# Substitutions in a minibinder against a Massilia OmpR/PhoB-type domain

The target was an OmpR/PhoB-type domain-containing protein from Massilia.

Target sequence: MDAGAPVPYSISFLDYELLPGQRRLLRAGRELAIGTRAFDLLTMLAARPGEVLSNRVLMQGVWPHSVVVETNLRVQVAGLRKLLGAGARGAASPIVNVAGRGYCFTADTVLTPGAGWGRAGWPARRAA

Starting binder sequence: ESEEEEEEEENNPEYQVKILIEYYIDILENMIKNGGATENQLSELNDLASDIIEILKQINFSLV

The two are predicted to dock like this:
């Protein structure tokens, strides 16, 4: 297990606010129910907007202690895209498949660090 | 309470087929609206169809 790198206080996109430390997802200020796997998947994608995350990276992050297949990832992506549906017929889904590579979070995203986060609070284990 | 029920439902093959079919249909509707398919959409449809077929075979064999 990777060292517990700090996460942002919030990740905002569209009319959603994702609160990783609290494990909460809000839409227009109201909390939405979301499963544990879907939450972890959304957090991984939204924390690295514009970056294509491979199936292997996503599966290892969402199921760190289980052996799963790519079907399991596609089920979670499908459910998450449905949860984040911005209206009829999948218009404006922020999660895009990139054939042969993985998934990318395409919504404009604002990350808010927590109070008291400074260089002194940065995880030492971020070395390459 | 509901967290364990949700995870059990997410592993249910009937649920999995349903959610994958919904995703498949969403891609098709987007293709129709935009007047064509991208390479990414075609690849995604192929992967989803393969998953759906395999799960449907599993459900059918378990009912026998």
């Amino acid at each position: 297990m990777d060292a517990g790198a700090p996460v942002p206080y919030s990740i905002s996109f569209l009319d959603y606010e994702l609160l990783p430390g609290q494990r909460r997802l809000l839409r227009a200020g109201r909390e939405l129910a979301i499963g544990t796997r879907a939450f972890d998947l959304l957090t991984m994608l939204a924390a690295r907007p514009g970056e294509v995350l491979s199936n292997r990276v996503l599966m290892q992050g969402v199921w760190p202690h289980s052996v799963v297949v790519e079907t399991n990832l596609r089920v979670q992506v499908a459910g998450l895209r449905k949860l984040l549906g911005a209206g009829a017929r999948g218009a404006a889904s922020p999660i895009v498949n990139v054939a042969g590579r993985g998934y990318c979070f395409t919504a404009d995203t604002v990350l808010t660090p927590g109070a008291g986060w400074g260089r002194a609070g940065w995880p030492a284990r971020r070395a390459a | 309470e509901s967290e364990e029920e949700e995870e059990e439902e997410e592993n249910n093959p009937e649920y999995q087929v349903k959610i994958l079919i919904e995703y498949y249909i969403d891609i098709l509707e987007n293709m129709i609206k935009n007047g064509g398919a991208t390479e990414n959409q075609l690849s995604e449809l192929n992967d989803l169809a393969s998953d759906i077929i395999e799960i449907l075979k599993q459900i059918n064999f378990s009912l026998v």

All structures and binding outcomes here were predicted, with no affinity measurements behind them.

## Histidine in place of Asp51

The binder's Asp51, on helix 3, hydrogen-bonded to the target's Thr71 and formed a salt bridge with its Arg74. Per the model, histidine here moved binding sharply downward from the starting design, which remained the incumbent. His51 hydrogen-bonded to Arg74 but left Thr71, and the binder shifted. A mostly neutral ring probably could not replace the charge pairing.

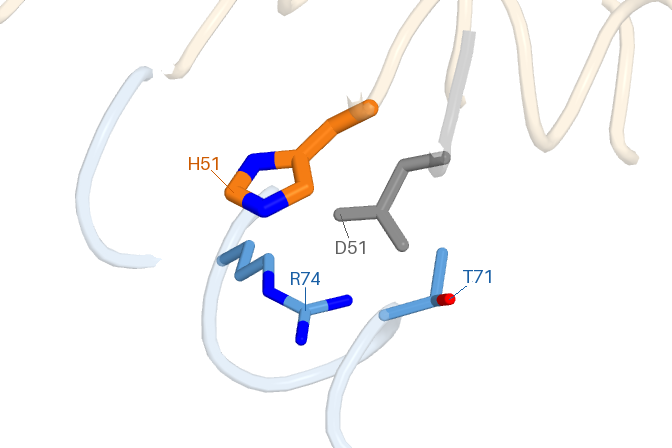
Histidine (orange) in place of Asp51 (gray), with target residues Thr71 and Arg74 (blue). The close-ups each come from a single predicted structure, whose polar contacts are dashed; only those that persist from model to model count as bonds in the text.

## Leucine in place of Gln16, aspartate in place of Ile19

On binder helix 2, Gln16 touched the target's Val75, while Ile19 lay against its Ala78, Gly79 and Lys82. The predicted call for leucine and aspartate here was much weaker binding than the incumbent's. The variant could not be placed reliably, leaving no contacts to interpret. A charge facing a largely nonpolar patch was a plausible cause, though neither substitution was tested alone.

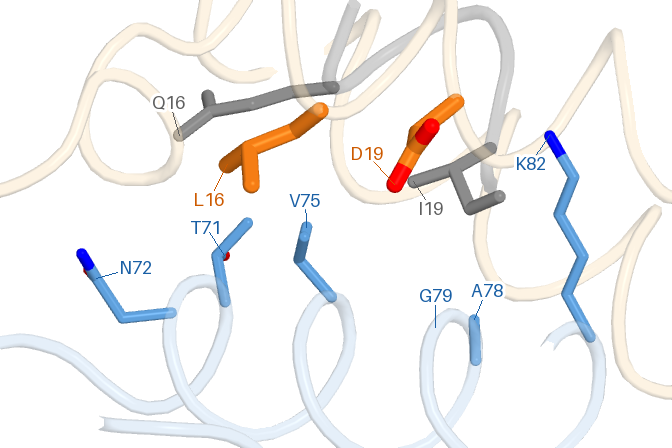
Leu16 and Asp19, with target residues including Val75, Ala78, Gly79 and Lys82.

## Lysine in place of Tyr23

Tyr23, also on binder helix 2, covered the target's Val77, Ala78 and Arg81. Lysine in its place greatly destabilized the modelled complex. Lys23 reached only Arg81, bringing two positive charges together. The likely costs were that repulsion and the loss of a broad ring over the nonpolar residues.

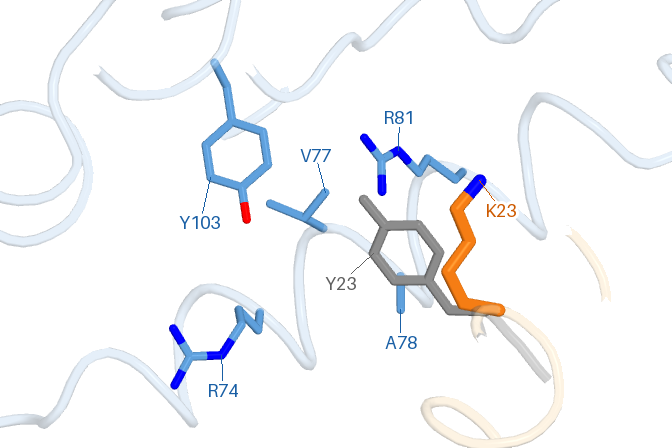
Lysine in place of Tyr23, with target residues including Val77, Ala78 and Arg81.

## Lysine in place of Asp51

This variant put lysine where the binder's Asp51 had bonded to the target's Thr71 and Arg74. Introduced into the incumbent, it produced a large predicted loss in binding. Lys51 kept a hydrogen bond to Thr71 but set its charge beside Arg74, and the binder moved. Histidine and lysine had each preserved a hydrogen bond, so the missing negative charge seemed the common problem.

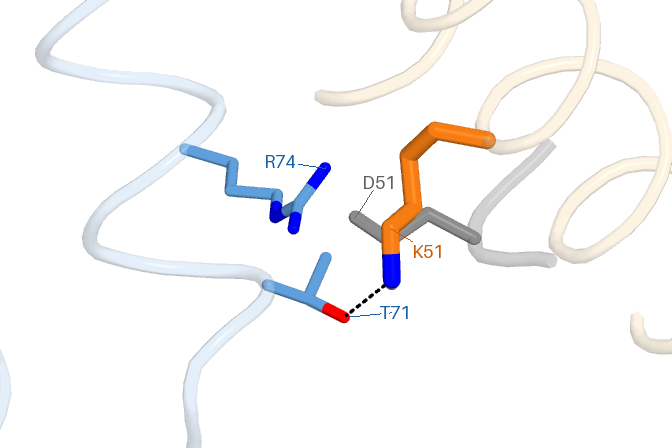
Lysine in place of Asp51, with the target's Thr71 and Arg74.

## Histidine in place of Glu6, lysine in place of Glu22

Glu6, on binder helix 1, grazed the target's Gly35, and Glu22, on helix 2, formed a salt bridge with its Lys82. Compared with the incumbent, the histidine and lysine pair gave far looser computed binding. His6 found no lasting partner, while Lys22 faced Lys82. Turning attraction into repulsion probably hurt, although binder Glu7 and Glu10 also lost their bonds to the target's Arg37 and Gln76.

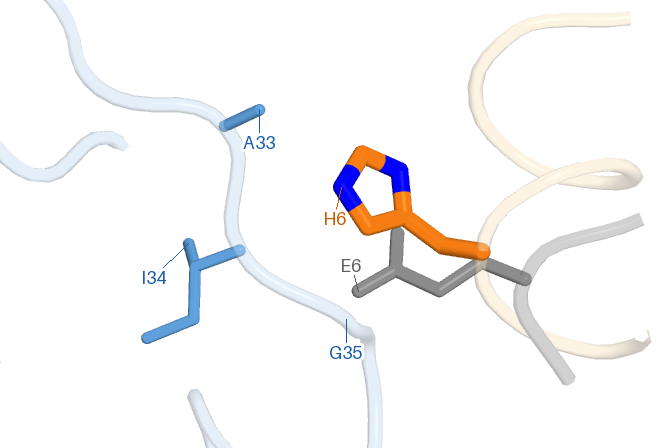
Histidine in place of Glu6, with the target's Ala33, Ile34 and Gly35.

## Tryptophan in place of Glu6, asparagine in place of Asp47

The binder's Glu6 only skimmed the target's Gly35, while Asp47, on helix 3, rested against the target's Arg74. Tryptophan and asparagine here were predicted to strengthen binding, and this variant became the incumbent.

Trp6 lay across the target loop at Ile34 and Gly35, and Asn47 stayed against Arg74. Binder Asn40 also gained contact with the target's Asn97 and Val98. The large indole plausibly buried surface that glutamate had left open, but the two substitutions could not be credited separately.

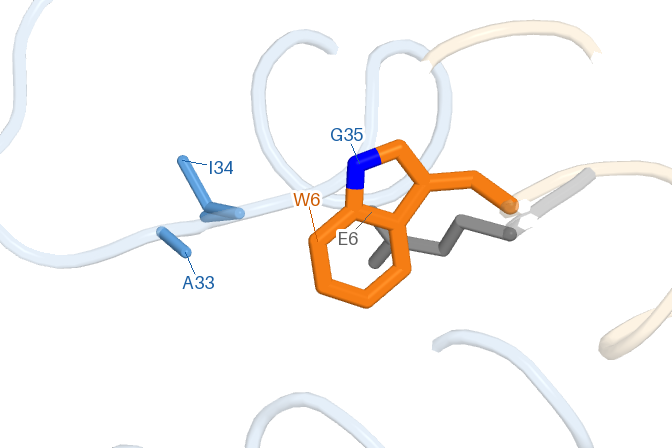
Tryptophan in place of Glu6, with the target's Ala33, Ile34 and Gly35.

## Histidine in place of Leu20, asparagine in place of Glu44

In the new incumbent, Leu20 on helix 2 sat against the target's Arg74 and Val75, and Glu44 on helix 3 hydrogen-bonded to the target's Asn97 and Tyr103. With histidine and asparagine substituted, modelled binding fell steeply. No dependable pose emerged. Histidine may have suited the nonpolar contact poorly, and asparagine may have been too short to reach Glu44's partners.

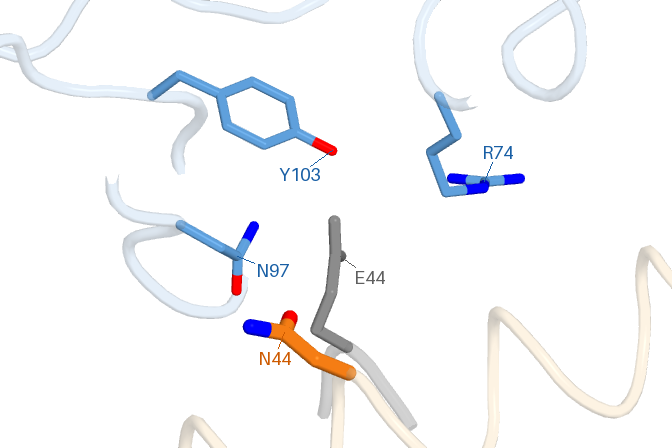
Asparagine in place of Glu44, overlaid on the earlier pose, with the target's Arg74, Asn97 and Tyr103.

## Aspartate in place of Ile19, glutamate in place of Asn47

The binder's Ile19 touched the target's Val75, Ala78, Gly79 and Lys82, and Asn47 touched its Arg74. For the two acidic replacements, the predicted call was greatly weakened binding. Asp19 formed a salt bridge with Lys82 and Glu47 another with Arg74, yet the binder shifted and Val75 was no longer touched by position 19. Both Asp19 variants had fared badly, suggesting that an ion pair did not repay the loss of hydrophobic contact.

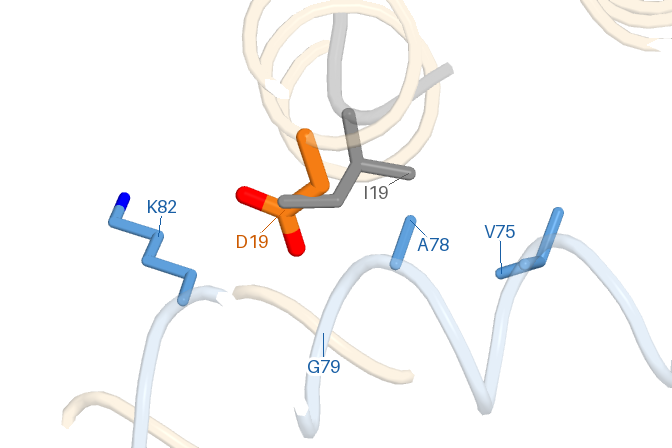
Aspartate in place of Ile19, with the target's Val75, Ala78, Gly79 and Lys82.

## Leucine in place of Glu9

Glu9, on binder helix 1, had no persistent contact with the target. Leucine in its place stabilized the predicted complex and was carried forward, joining Trp6 and Asn47 in the incumbent. Leu9 made no persistent contact either, so the interface did not explain the gain. Removing a charge from this very acidic stretch might have steadied the helix.

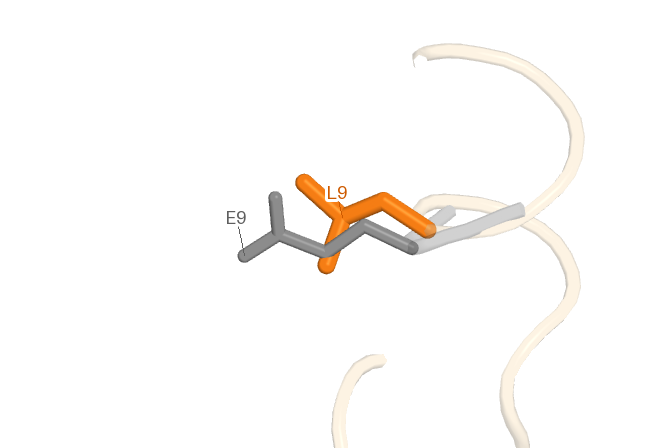
Leucine in place of Glu9, with no target residue near enough to draw.

## Leucine in place of Trp6, arginine in place of Glu10

On binder helix 1, Trp6 covered the target's Ala33, Ile34 and Gly35, and Glu10 hydrogen-bonded to its Gln76. Introducing leucine and arginine produced a predicted loss in binding. Leu6 touched the same loop residues, while Arg10 only brushed Gln76 and nearby target residues. The smaller side chain at position 6, the added positive charge, or both could have been responsible.

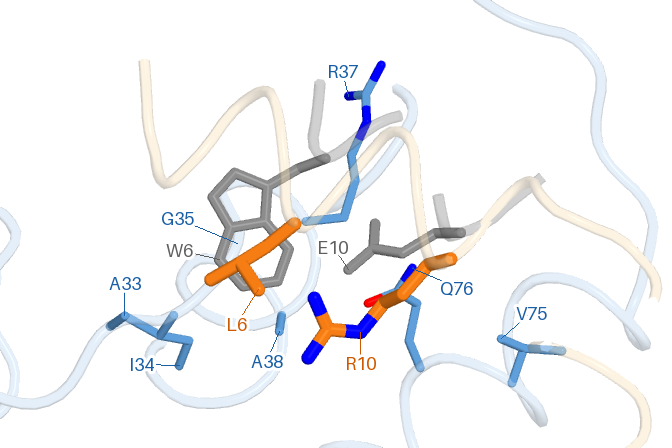
Leu6 and Arg10, with target residues including Ala33, Ile34, Gly35 and Gln76.

## Serine in place of Glu22, isoleucine in place of Glu44

The binder's Glu22 paired with the target's Lys82, and Glu44 bonded to its Asn97 and Tyr103. Serine and isoleucine gave much looser computed binding than the incumbent. Ser22 hydrogen-bonded to Lys82, but Ile44 lost touch with the target, and the shifted binder drew Trp6 off Ala33 and Ile34. Isoleucine cannot make side-chain hydrogen bonds, so an anchor was probably lost along with the salt bridge.

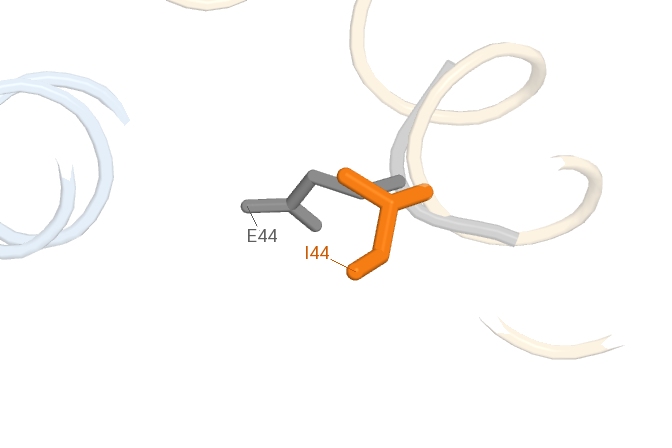
Isoleucine in place of Glu44, with the old binder overlaid on the new pose and no target residue within drawing range.

## Tyrosine in place of Ser43

Ser43, on binder helix 3, touched the target's Ala99. Tyrosine here was predicted to leave binding about unchanged, and the incumbent stayed. Tyr43 reached the target's Gly100 as well as Ala99. The position apparently had room for a ring, but the extra loop contact added little.

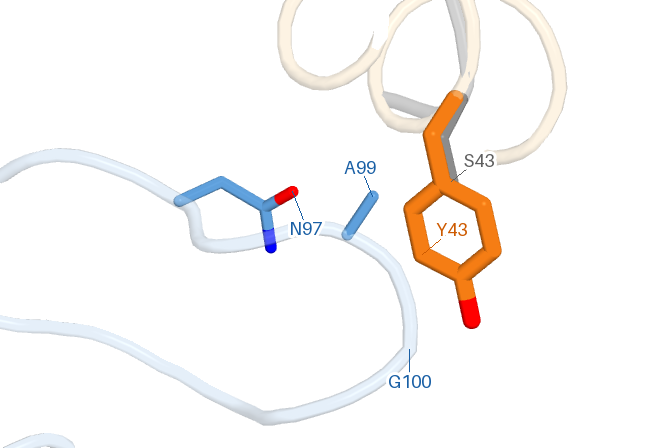
Tyrosine in place of Ser43, with the target's Asn97, Ala99 and Gly100.

## Glutamate in place of Leu20, lysine in place of Glu39

The binder's Leu20 lay against the target's Arg74 and Val75, while Glu39, on helix 3, grazed the target's Ala99. Per the model, glutamate and lysine here moved binding downward. Lys39 remained peripheral, and Glu20 kept Val75 but lost Arg74 despite their opposite charges. The binder shifted, suggesting that leucine's nonpolar shape had helped seat helix 2.

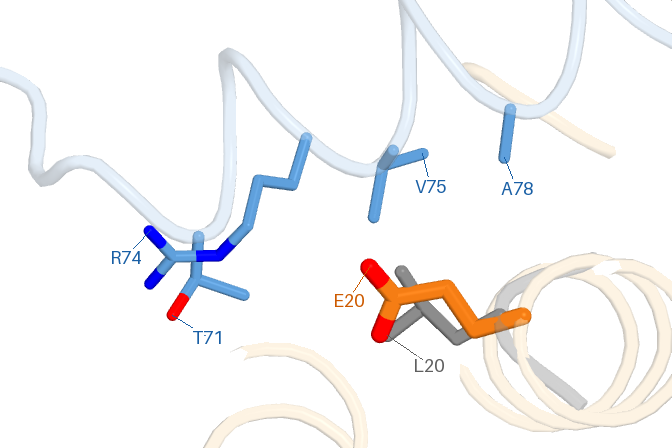
Glutamate in place of Leu20, with the target's Thr71, Arg74, Val75 and Ala78.

## Glutamine in place of Glu7

Glu7, on binder helix 1, formed a salt bridge with the target's Arg37. The predicted call for glutamine was essentially unchanged binding, so it was not carried forward. Gln7 made only glancing contact with Arg37. The salt bridge therefore seemed to contribute little, as is common for ion pairs exposed to water.

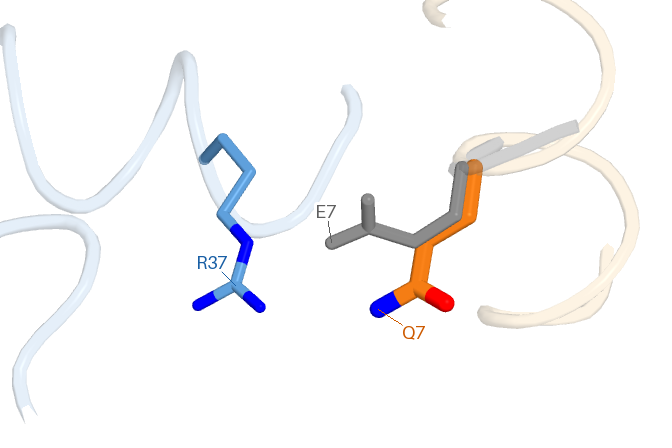
Glutamine in place of Glu7, with the target's Arg37.

## Arginine in place of Glu7, threonine in place of Glu10

The binder's Glu7 and Glu10 bonded to the target's Arg37 and Gln76, respectively. Arginine and threonine left the modelled complex about as stable as the incumbent's, and neither was kept. Arg7 had no steady partner and Thr10 just brushed Gln76. Both original bonds looked dispensable, though Trp6 may have compensated with a new hydrogen bond to the target's Ala33 backbone and contacts with its Ala38 and Gly79.

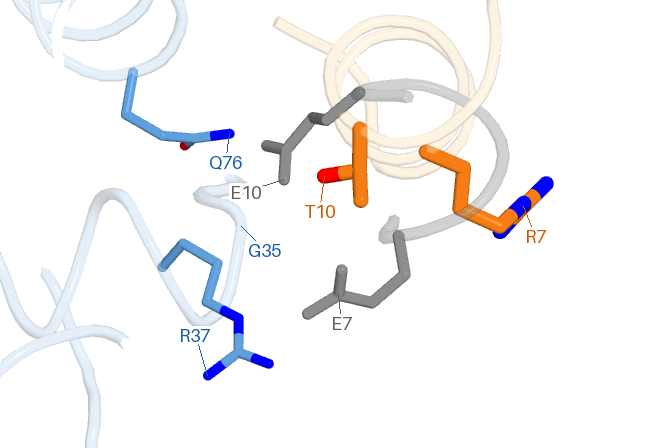
Arg7 and Thr10, with the target's Gly35, Arg37 and Gln76.

## Tyrosine in place of Glu22, alanine in place of Leu48

The binder's Glu22 paired with the target's Lys82, and Leu48, on helix 3, leaned on the target's Arg74. Tyrosine and alanine together produced a large predicted loss in binding. Tyr22 touched Lys82 without pairing charges, Ala48 fell short of the target, and binder Leu20 also lost Arg74. Either the missing salt bridge or the thinner packing around Arg74 could have explained it.

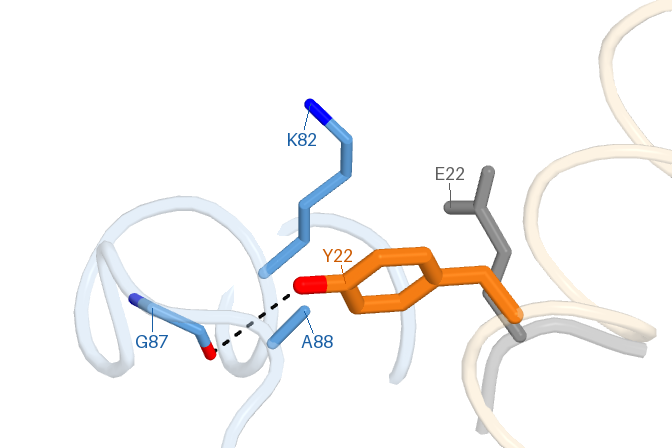
Tyrosine in place of Glu22, with the target's Lys82, Gly87 and Ala88.

## Arginine in place of Gln16, tyrosine in place of Glu44

The binder's Gln16 touched the target's Val75, and Glu44 hydrogen-bonded to its Asn97 and Tyr103. Arginine and tyrosine gave far looser computed binding. Arg16 kept Val75 and bonded to the target's Asn72, while Tyr44 lay against Arg74 and Asn97 without glutamate's hydrogen bonds. The binder shifted, and losing those bonds probably outweighed the new contacts.

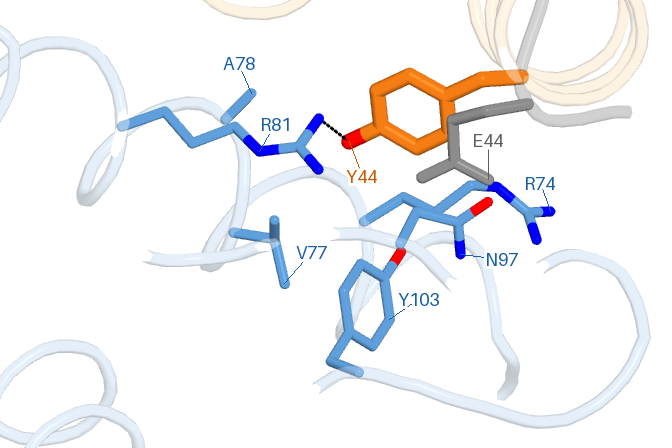
Tyrosine in place of Glu44, with target residues including Arg74, Asn97 and Tyr103.

## Phenylalanine in place of Leu20, asparagine in place of Glu44

The binder's Leu20 contacted the target's Arg74 and Val75, and Glu44 its Asn97 and Tyr103. Phenylalanine and asparagine were predicted to weaken binding greatly. In the shifted complex, Phe20 touched the target's Thr71 and Val75 but not Arg74, and Asn44 had no stable partner. The ring may have been too bulky, but the shortened side chain at position 44 could equally have been responsible.

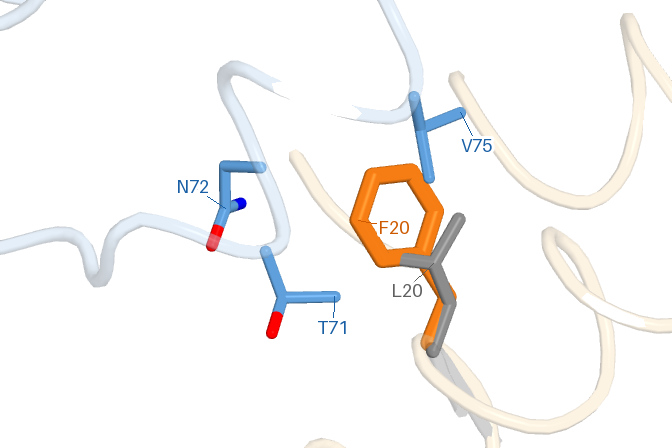
Phenylalanine in place of Leu20, with the old binder overlaid on the new pose beside the target's Thr71, Asn72 and Val75.

## The best design and what the predictions favor

The best design carried tryptophan in place of Glu6, leucine in place of Glu9 and asparagine in place of Asp47. It was predicted to bind far better than the starting design, with a confidently modelled interface.

Final binder sequence: ESEEEWEELENNPEYQVKILIEYYIDILENMIKNGGATENQLSELNNLASDIIEILKQINFSLV

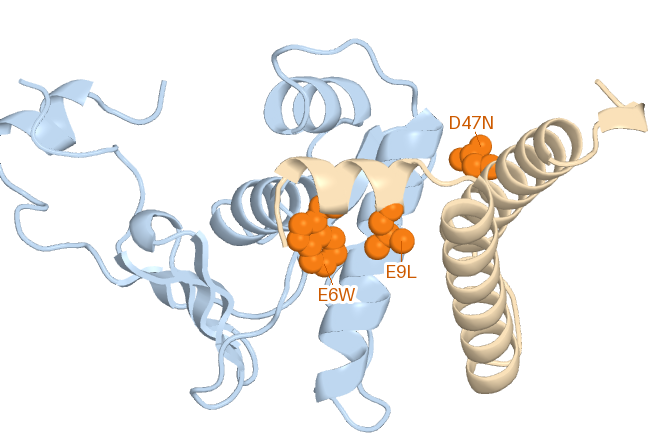
The final complex, with the target pale blue, the binder pale orange and the substituted side chains as orange spheres.

The predictions favored a nonpolar face on binder helix 2, with Ile19, Leu20 and Tyr23 covering the target helix from Arg74 to Lys82. Around it, they favored binder Asp51 paired with the target's Arg74, Glu22 with its Lys82, and Glu44 reaching its Asn97 and Tyr103, with Leu48 also supporting Arg74. Of these, only positions 23 and 51 were tested alone, so the evidence was firmest there.

On binder helix 1, the predictions favored leucine at position 9 and the large Trp6 over the target's Ala33 to Gly35 loop, the latter introduced together with Asn47. Binder positions 7 and 43 tolerated change, as did position 10 with threonine alongside Arg7. The changes to avoid were positive charges facing the target's Arg74, Arg81 or Lys82, acids in the nonpolar face, and replacements that gave up Glu44's hydrogen bonds.